# Fitting an antibody Fv to a charged helical surface

A helical surface crowded with charges poses a particular problem for recognition. Its side chains are flexible and already well solvated, so a salt bridge to a binder may scarcely repay the cost of displacing water. The target here, p53 and DNA damage-regulated protein 1 from Nematocera, presents such a surface, with aliphatic residues scattered among basic and acidic ones.

Target sequence: MASNSRKMTEILQETERVADQVLMRKQELIALDKRRQETREAIRTIRKSFPQEDSKLWITVGSMLMKQKQPKALELLQKDADQIEEEIKRIRTEQKLLISRQRDLEHESPLRGFDLKPMSAAEINAIRSNLPQF

Starting Fv: VH: EVTLKESGPALVKPTQTLTLTCTFSGFSGSLSVTHAGWIRQPPGKALEWLANIRGNGKKYYNPSLKNRLTISKDTSKNQVVLTMTNMDPVDTATYYCARVDFGSFEVWGQGTMVTVSS VL: DIQMTQSPSSLSASVGDRVTITCLASEDVINFLAWYQQKPGKAPKLLIYAASTLESGVPSRFSGSGSGTDYTLTISSLQPEDFATYYCQQEADYPLTFGGGTKVEIK

Structure prediction before any mutation:
Amino acid sequence: MASNSRKMTEILQETERVADQVLMRKQELIALDKRRQETREAIRTIRKSFPQEDSKLWITVGSMLMKQKQPKALELLQKDADQIEEEIKRIRTEQKLLISRQRDLEHESPLRGFDLKPMSAAEINAIRSNLPQF
Amino acid sequence: EVTLKESGPALVKPTQTLTLTCTFSGFSGSLSVTHAGWIRQPPGKALEWLANIRGNGKKYYNPSLKNRLTISKDTSKNQVVLTMTNMDPVDTATYYCARVDFGSFEVWGQGTMVTVSS
Amino acid sequence: DIQMTQSPSSLSASVGDRVTITCLASEDVINFLAWYQQKPGKAPKLLIYAASTLESGVPSRFSGSGSGTDYTLTISSLQPEDFATYYCQQEADYPLTFGGGTKVEIK
């Protein structure tokens, strides 16, 4: 009796924790895509509008504002772009694992067979009230 | 302003190794900060990605072909080279090189048709 | 691997028509998606990157939209030079993969 109630509570808590992590990873990927796009446009602008290698340009790399010659500016921006791409890959891998875990928990959930729409707190508490507690 | 041109043999026999060279011209900057890639297209069929090389030399290959492909670059000649071993008639395609911009192919070469036949 | 499913595989349309091409990814690609135009005998040309950003020099009648797994290329008023084959490509994960193509034909 007590072990079944504890296991049900643990499954529901893990399901909520995993769902929060999936959302967090998606938000991180959206933010990284925005940085990726800004870096892409900076590189394209420099290549098209400042083709002279002797030109000095103000660029932002991370939080630092720098004045650099065109070849060095492109090098620094490309290195930042490479770091962004590696972080995106890492987070996508984590997200795929979390989504797989979320799918597994849906098969273990005592709420299996309900729509994906979350239950209200009152509904969840009604289910918990009907379980033995120790 | 940047142009890319593929060069290599038009005809290759089965089992031979194909070597294709992509020459960059008309661009300011260095291949050391430029990403490049190769894509092929069999006649009448869809595009297939083959390989990318980053400016820092990191390489990515299509895993369905990974044991057959080698990509490299020679920054002094503004060239990117693709080598593909053990050619087969199903590898008959137009081969394109391209400048890669965050995984998309921004500028393409004209392509070179490679026929693999006895 | 991320599979890209393009539809339709071909369509016939008249000059001035609104044309819509759909690209469905097997996984969320988070706007890491490009569109290419290819005319017979020619190399592909980048039209759109980041799902909705037009490449420099691309006419404004072309637009990209969508999110997640579902993406769309729209040509608002088809012109004679727009009869071509169109490809989507995801840039979210290796291996980079293309859709099967959509051939846009006269009539």

Every structure and binding effect described here comes from computation, and none has been measured. Binder residues are marked HC for the heavy chain or LC for the light chain and are numbered sequentially along each, while target residues have no chain label. Each candidate is made from the baseline, the best design so far, and compared with it.

## Charge pairs at CDR-L2 and CDR-H2

The first candidate, LC E55->R in CDR-L2, underperforms the starting design in silico. The glutamate forms a salt bridge with target R44, whereas the arginine cannot be placed with confidence. Trading an attraction for a possible repulsion between like charges is the likely cost, and LC E55 stays.

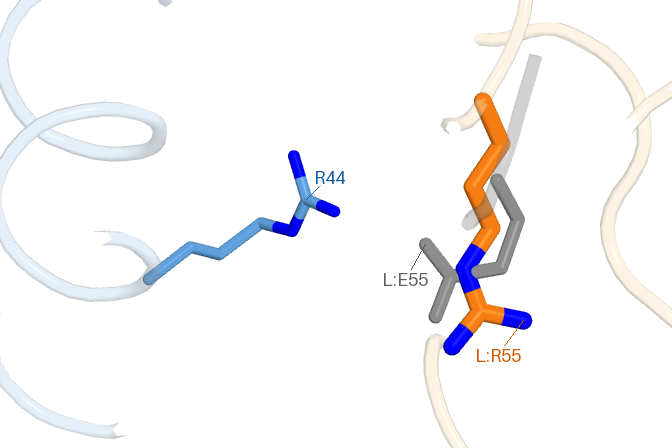
LC E55->R beside target R44, with the old side chain in gray, the new one in orange and the target in blue. These views use one predicted model apiece and draw its polar contacts as dashes; the discussion ignores those that don't recur across predictions.

With HC R54->K in CDR-H2, computed binding goes up. The arginine lies against target D82 and pairs with its charge, while the lysine bridges to both D82 and E85. The slimmer side chain may fit this acidic patch more easily, although the comparison cannot separate the benefit of adding lysine from that of removing arginine. This candidate becomes the baseline.

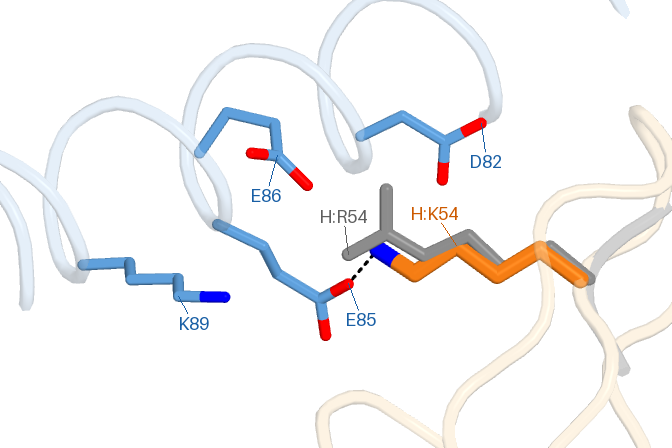
HC R54->K with target D82, E85, E86 and K89.

## CDR-L3 and the edge of CDR-H1

LC A92->I in CDR-L3 comes out ahead in the prediction. Alanine only grazes target R92, but isoleucine rests against it and adds a backbone hydrogen bond with K89. Elsewhere, LC D28 gains a salt bridge to K26, and framework residue LC Y49 meets Q37. Arginine has a hydrocarbon stem beneath its charged tip, and a larger nonpolar neighbor plausibly covers it better. The replacement is carried forward.

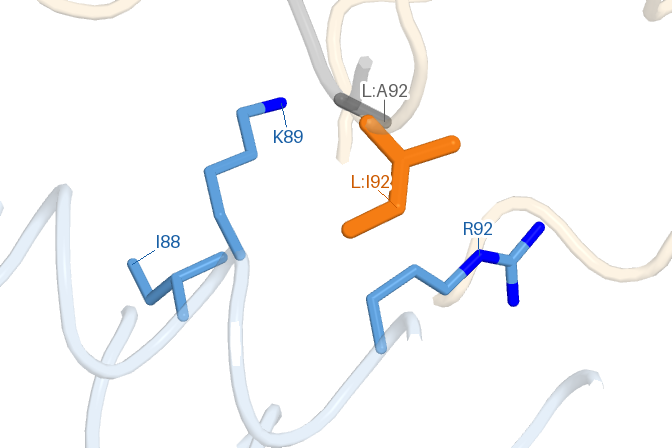
LC A92->I with target I88, K89 and R92.

HC S32->A in CDR-H1 leaves computed binding about the same. Neither residue keeps a stable contact with the target, so the hydroxyl appears to contribute little. The baseline retains serine.

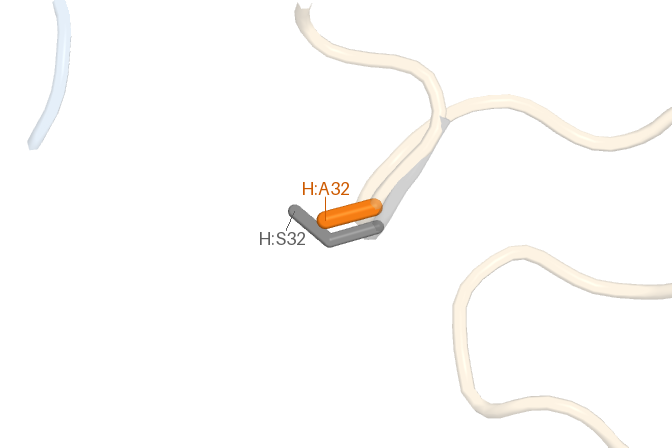
HC S32->A, with no target residue near enough to be drawn.

Back in CDR-L3, LC D93->G comes out behind in the prediction. The aspartate lies against target R92 and forms salt bridges with R92 and K96, whereas glycine merely brushes R92. The backbone hydrogen bond between LC D28 and R92 also disappears, as does the contact of LC Y49 with Q37. New contacts from HC F102 to I43 and from LC S56 to K48 apparently do not compensate. Lost charge pairing is a reasonable explanation, perhaps compounded by a more flexible loop, and the aspartate stays.

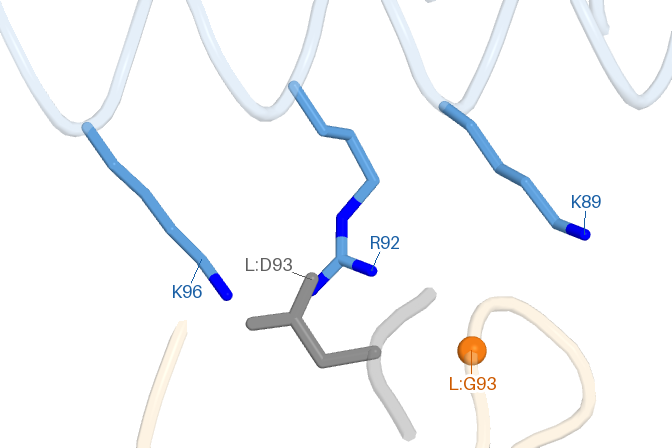
LC D93->G with target K89, R92 and K96.

## The first loop of each chain

The combination HC G29->L / LC V29->I / LC F32->G, spanning CDR-H1 and CDR-L1, outperforms the baseline in silico. Neither position 29 engages the target steadily, before or after. LC F32 sits against target D33, R36 and I88, and glycine keeps only a glancing contact with R36. LC D28 loses its bonds to K26 and R92, and HC F102 leaves E85. In exchange, HC V33 settles against I43 and L74, and HC R99 against R47.

This pattern suggests that the Fv reseats toward its heavy chain. No single replacement can be credited, since none is tested alone, and all three enter the baseline.

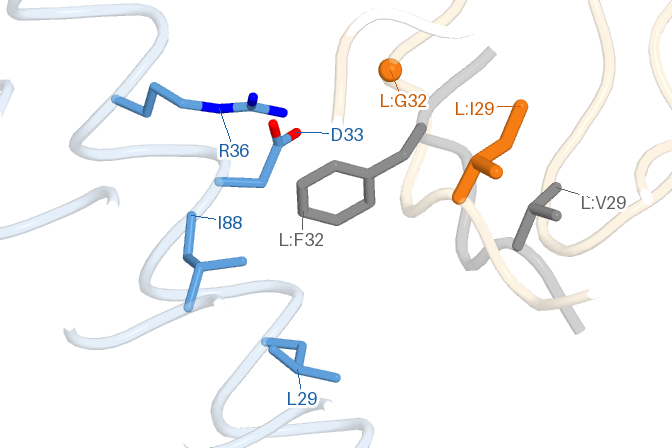
LC F32->G / LC V29->I with target L29, D33, R36 and I88.

LC D28->W in CDR-L1 finishes level with this new baseline in the prediction. The aspartate now only skims target K26 and R92. Tryptophan lies across K26 and I30 and restores the backbone hydrogen bond with R92. The contacts do not explain why this added coverage brings no advantage, and the replacement is not kept.

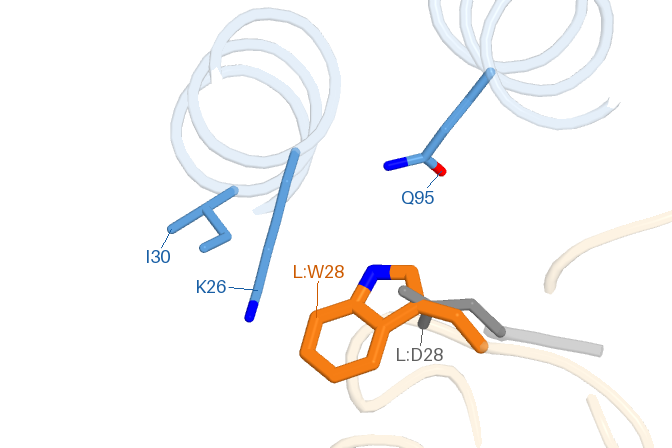
LC D28->W with target K26, I30 and Q95.

## Acidic residues facing the target's arginines

Computed binding holds steady with LC D93->S in CDR-L3. In this baseline the aspartate contacts and pairs with target R92 but no longer bridges to K96. Serine hardly reaches R92, which suggests that the remaining salt bridge is worth little. The baseline is unchanged.

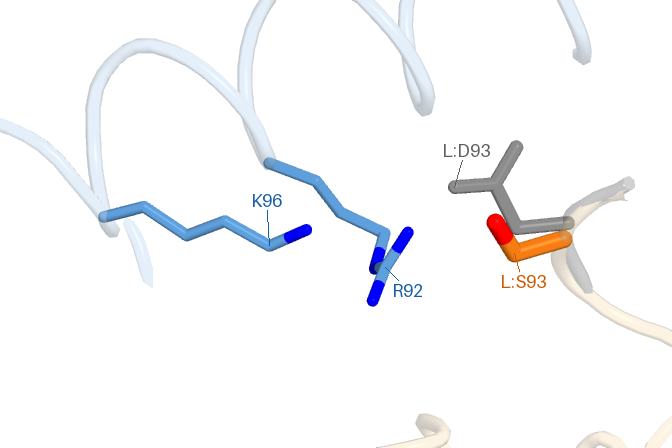
LC D93->S with target R92 and K96.

In CDR-H3, HC D101->L performs on a par with the baseline in silico. Aspartate makes salt bridges with target R40 and R44 and a backbone hydrogen bond with R40. Leucine instead nestles against R40, I43 and R44. HC F102 exchanges I43 for E85, while LC I30 and LC N31 gain hydrogen bonds with R36 and D33, respectively. These gains may offset the lost charge pairs. The aspartate is retained.

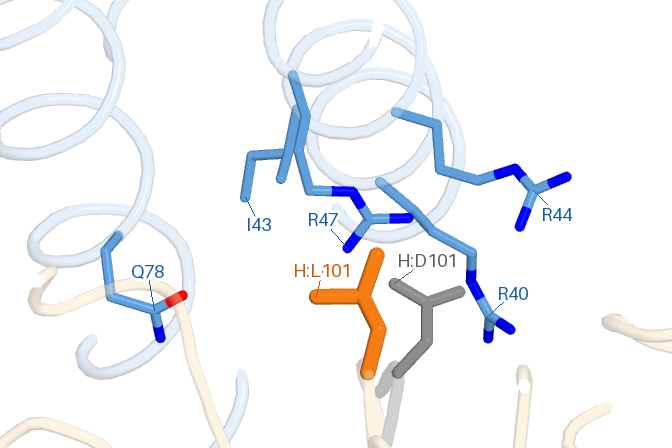
HC D101->L with target R40, I43, R44, R47 and Q78.

With HC D101->E / LC I30->D / LC I92->L, in CDR-H3, CDR-L1 and CDR-L3, computed binding goes down. The longer HC E101 lies against target R40 and R44, and its salt bridges shift from that pair to R44 and R47. LC D30 gives up the isoleucine's packing against L29, D33 and R92 for salt bridges with K26 and R92. LC L92 keeps R92 but loses I88.

Elsewhere, LC D28 and LC D93 recover polar contacts, while the heavy chain loses packing against I43 and R47. The added charge pairs seem a poor exchange for close nonpolar fit, but the loss cannot be assigned to any one replacement. None is carried forward.

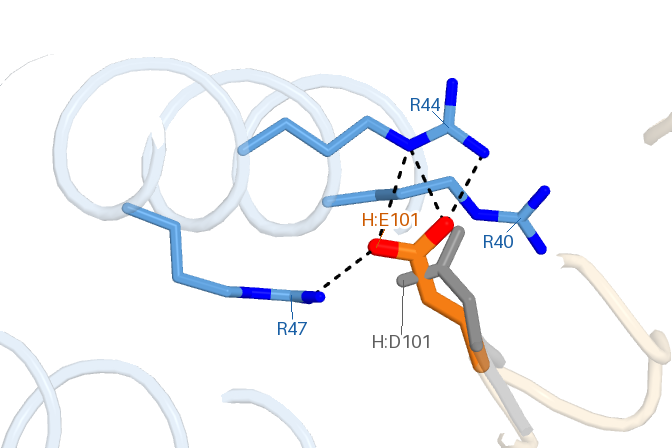
HC D101->E with target R40, R44 and R47.

LC D93->G, repeated on the current baseline, makes no appreciable difference to predicted binding. Glycine again trades packing and a salt bridge with target R92 for a faint touch. When the same replacement underperforms in the earlier background, it also removes a bridge to K96 and the LC D28 hydrogen bond. Both are already absent here, which may explain the tolerance. LC D93 remains.

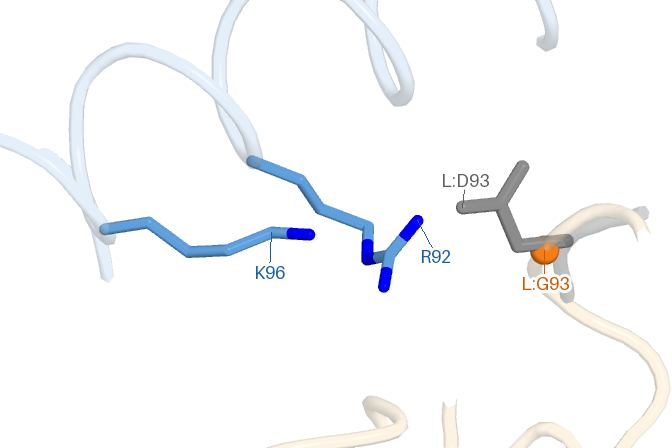
LC D93->G with target R92 and K96.

## Side chains facing the target's acids

HC K54->Q in CDR-H2 roughly ties with the baseline in the prediction. The lysine's salt bridges to target D82 and E85 vanish, glutamine finds no lasting partner, and HC R99 no longer rests against R47. The bridges thus appear dispensable in this background, and the earlier gain may owe something to removing arginine. Lysine is kept.

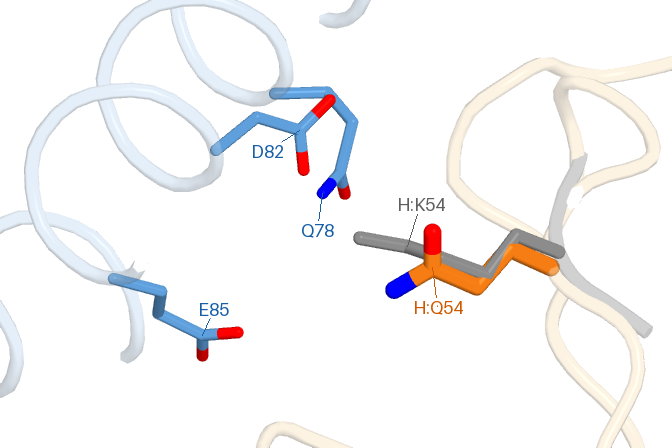
HC K54->Q with target Q78, D82 and E85.

For LC N31->K in CDR-L1, computed binding is essentially unchanged. Both side chains only graze target D33, so the new positive charge forms no salt bridge. HC D101 gains packing against R44 without evident benefit, and the asparagine stays.

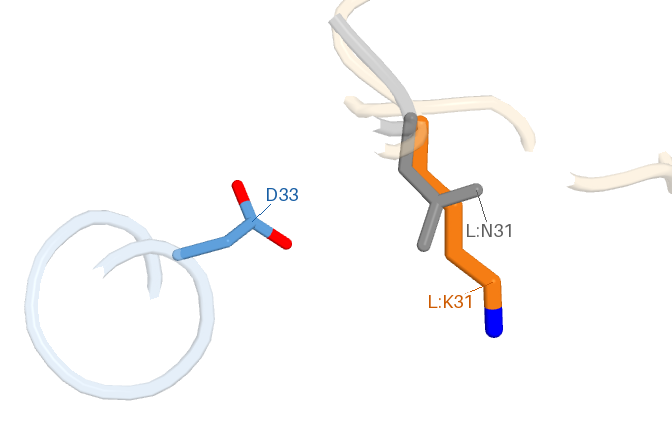
LC N31->K beside target D33.

HC H35->R in CDR-H1 comes out neither ahead nor behind in silico. Histidine touches and hydrogen-bonds to target Q78, whereas arginine pairs with D82 and E85. HC K54 loses its bridge to D82 as HC N56 gains a hydrogen bond there. HC V33 moves from I43 and L74 to E75, and HC F102 reaches E85. The gains and losses seem to cancel, and the baseline keeps histidine.

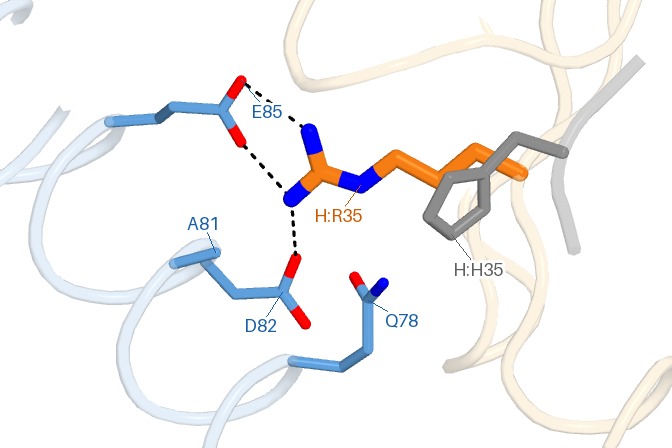
HC H35->R with target Q78, A81, D82 and E85.

## The interface as a whole

The best design carries HC G29->L / HC R54->K / LC V29->I / LC F32->G / LC A92->I. It far outperforms the starting Fv in silico, and its interface is predicted with confidence.

Final Fv: VH: EVTLKESGPALVKPTQTLTLTCTFSGFSLSLSVTHAGWIRQPPGKALEWLANIKGNGKKYYNPSLKNRLTISKDTSKNQVVLTMTNMDPVDTATYYCARVDFGSFEVWGQGTMVTVSS VL: DIQMTQSPSSLSASVGDRVTITCLASEDIINGLAWYQQKPGKAPKLLIYAASTLESGVPSRFSGSGSGTDYTLTISSLQPEDFATYYCQQEIDYPLTFGGGTKVEIK

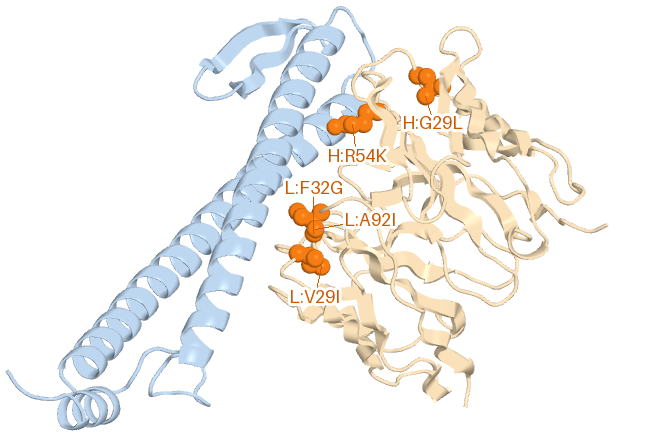
The final complex, with the target in pale blue, the binder in pale orange and the side chains that differ from the start as orange spheres.

The predictions favor a binder that meets the basic patch around target R40 and R44 with both acids and aromatic rings. LC E55, LC E91, HC D101 and HC E106 supply the charges, while HC F102 and LC Y49 supply the rings. Of these, only LC E55 and HC D101 are varied: charge reversal is disfavored at the first, and the second accepts leucine.

Around this center, the favored design places branched nonpolar residues against the helices: LC I92 on I88 and R92, LC I30 on L29, and HC V33 on I43 and L74. Isoleucine at LC 92 has the most direct support, while glycine at LC 32 is supported only together with HC L29 and LC I29. Facing D82 and E85, HC 54 does better in the predictions with lysine than with arginine, and glutamine serves about equally well in the final background.

The predictions argue against putting arginine at LC 55, removing the acid at LC 93 while it bridges both R92 and K96, and giving up nonpolar packing simply to add salt bridges.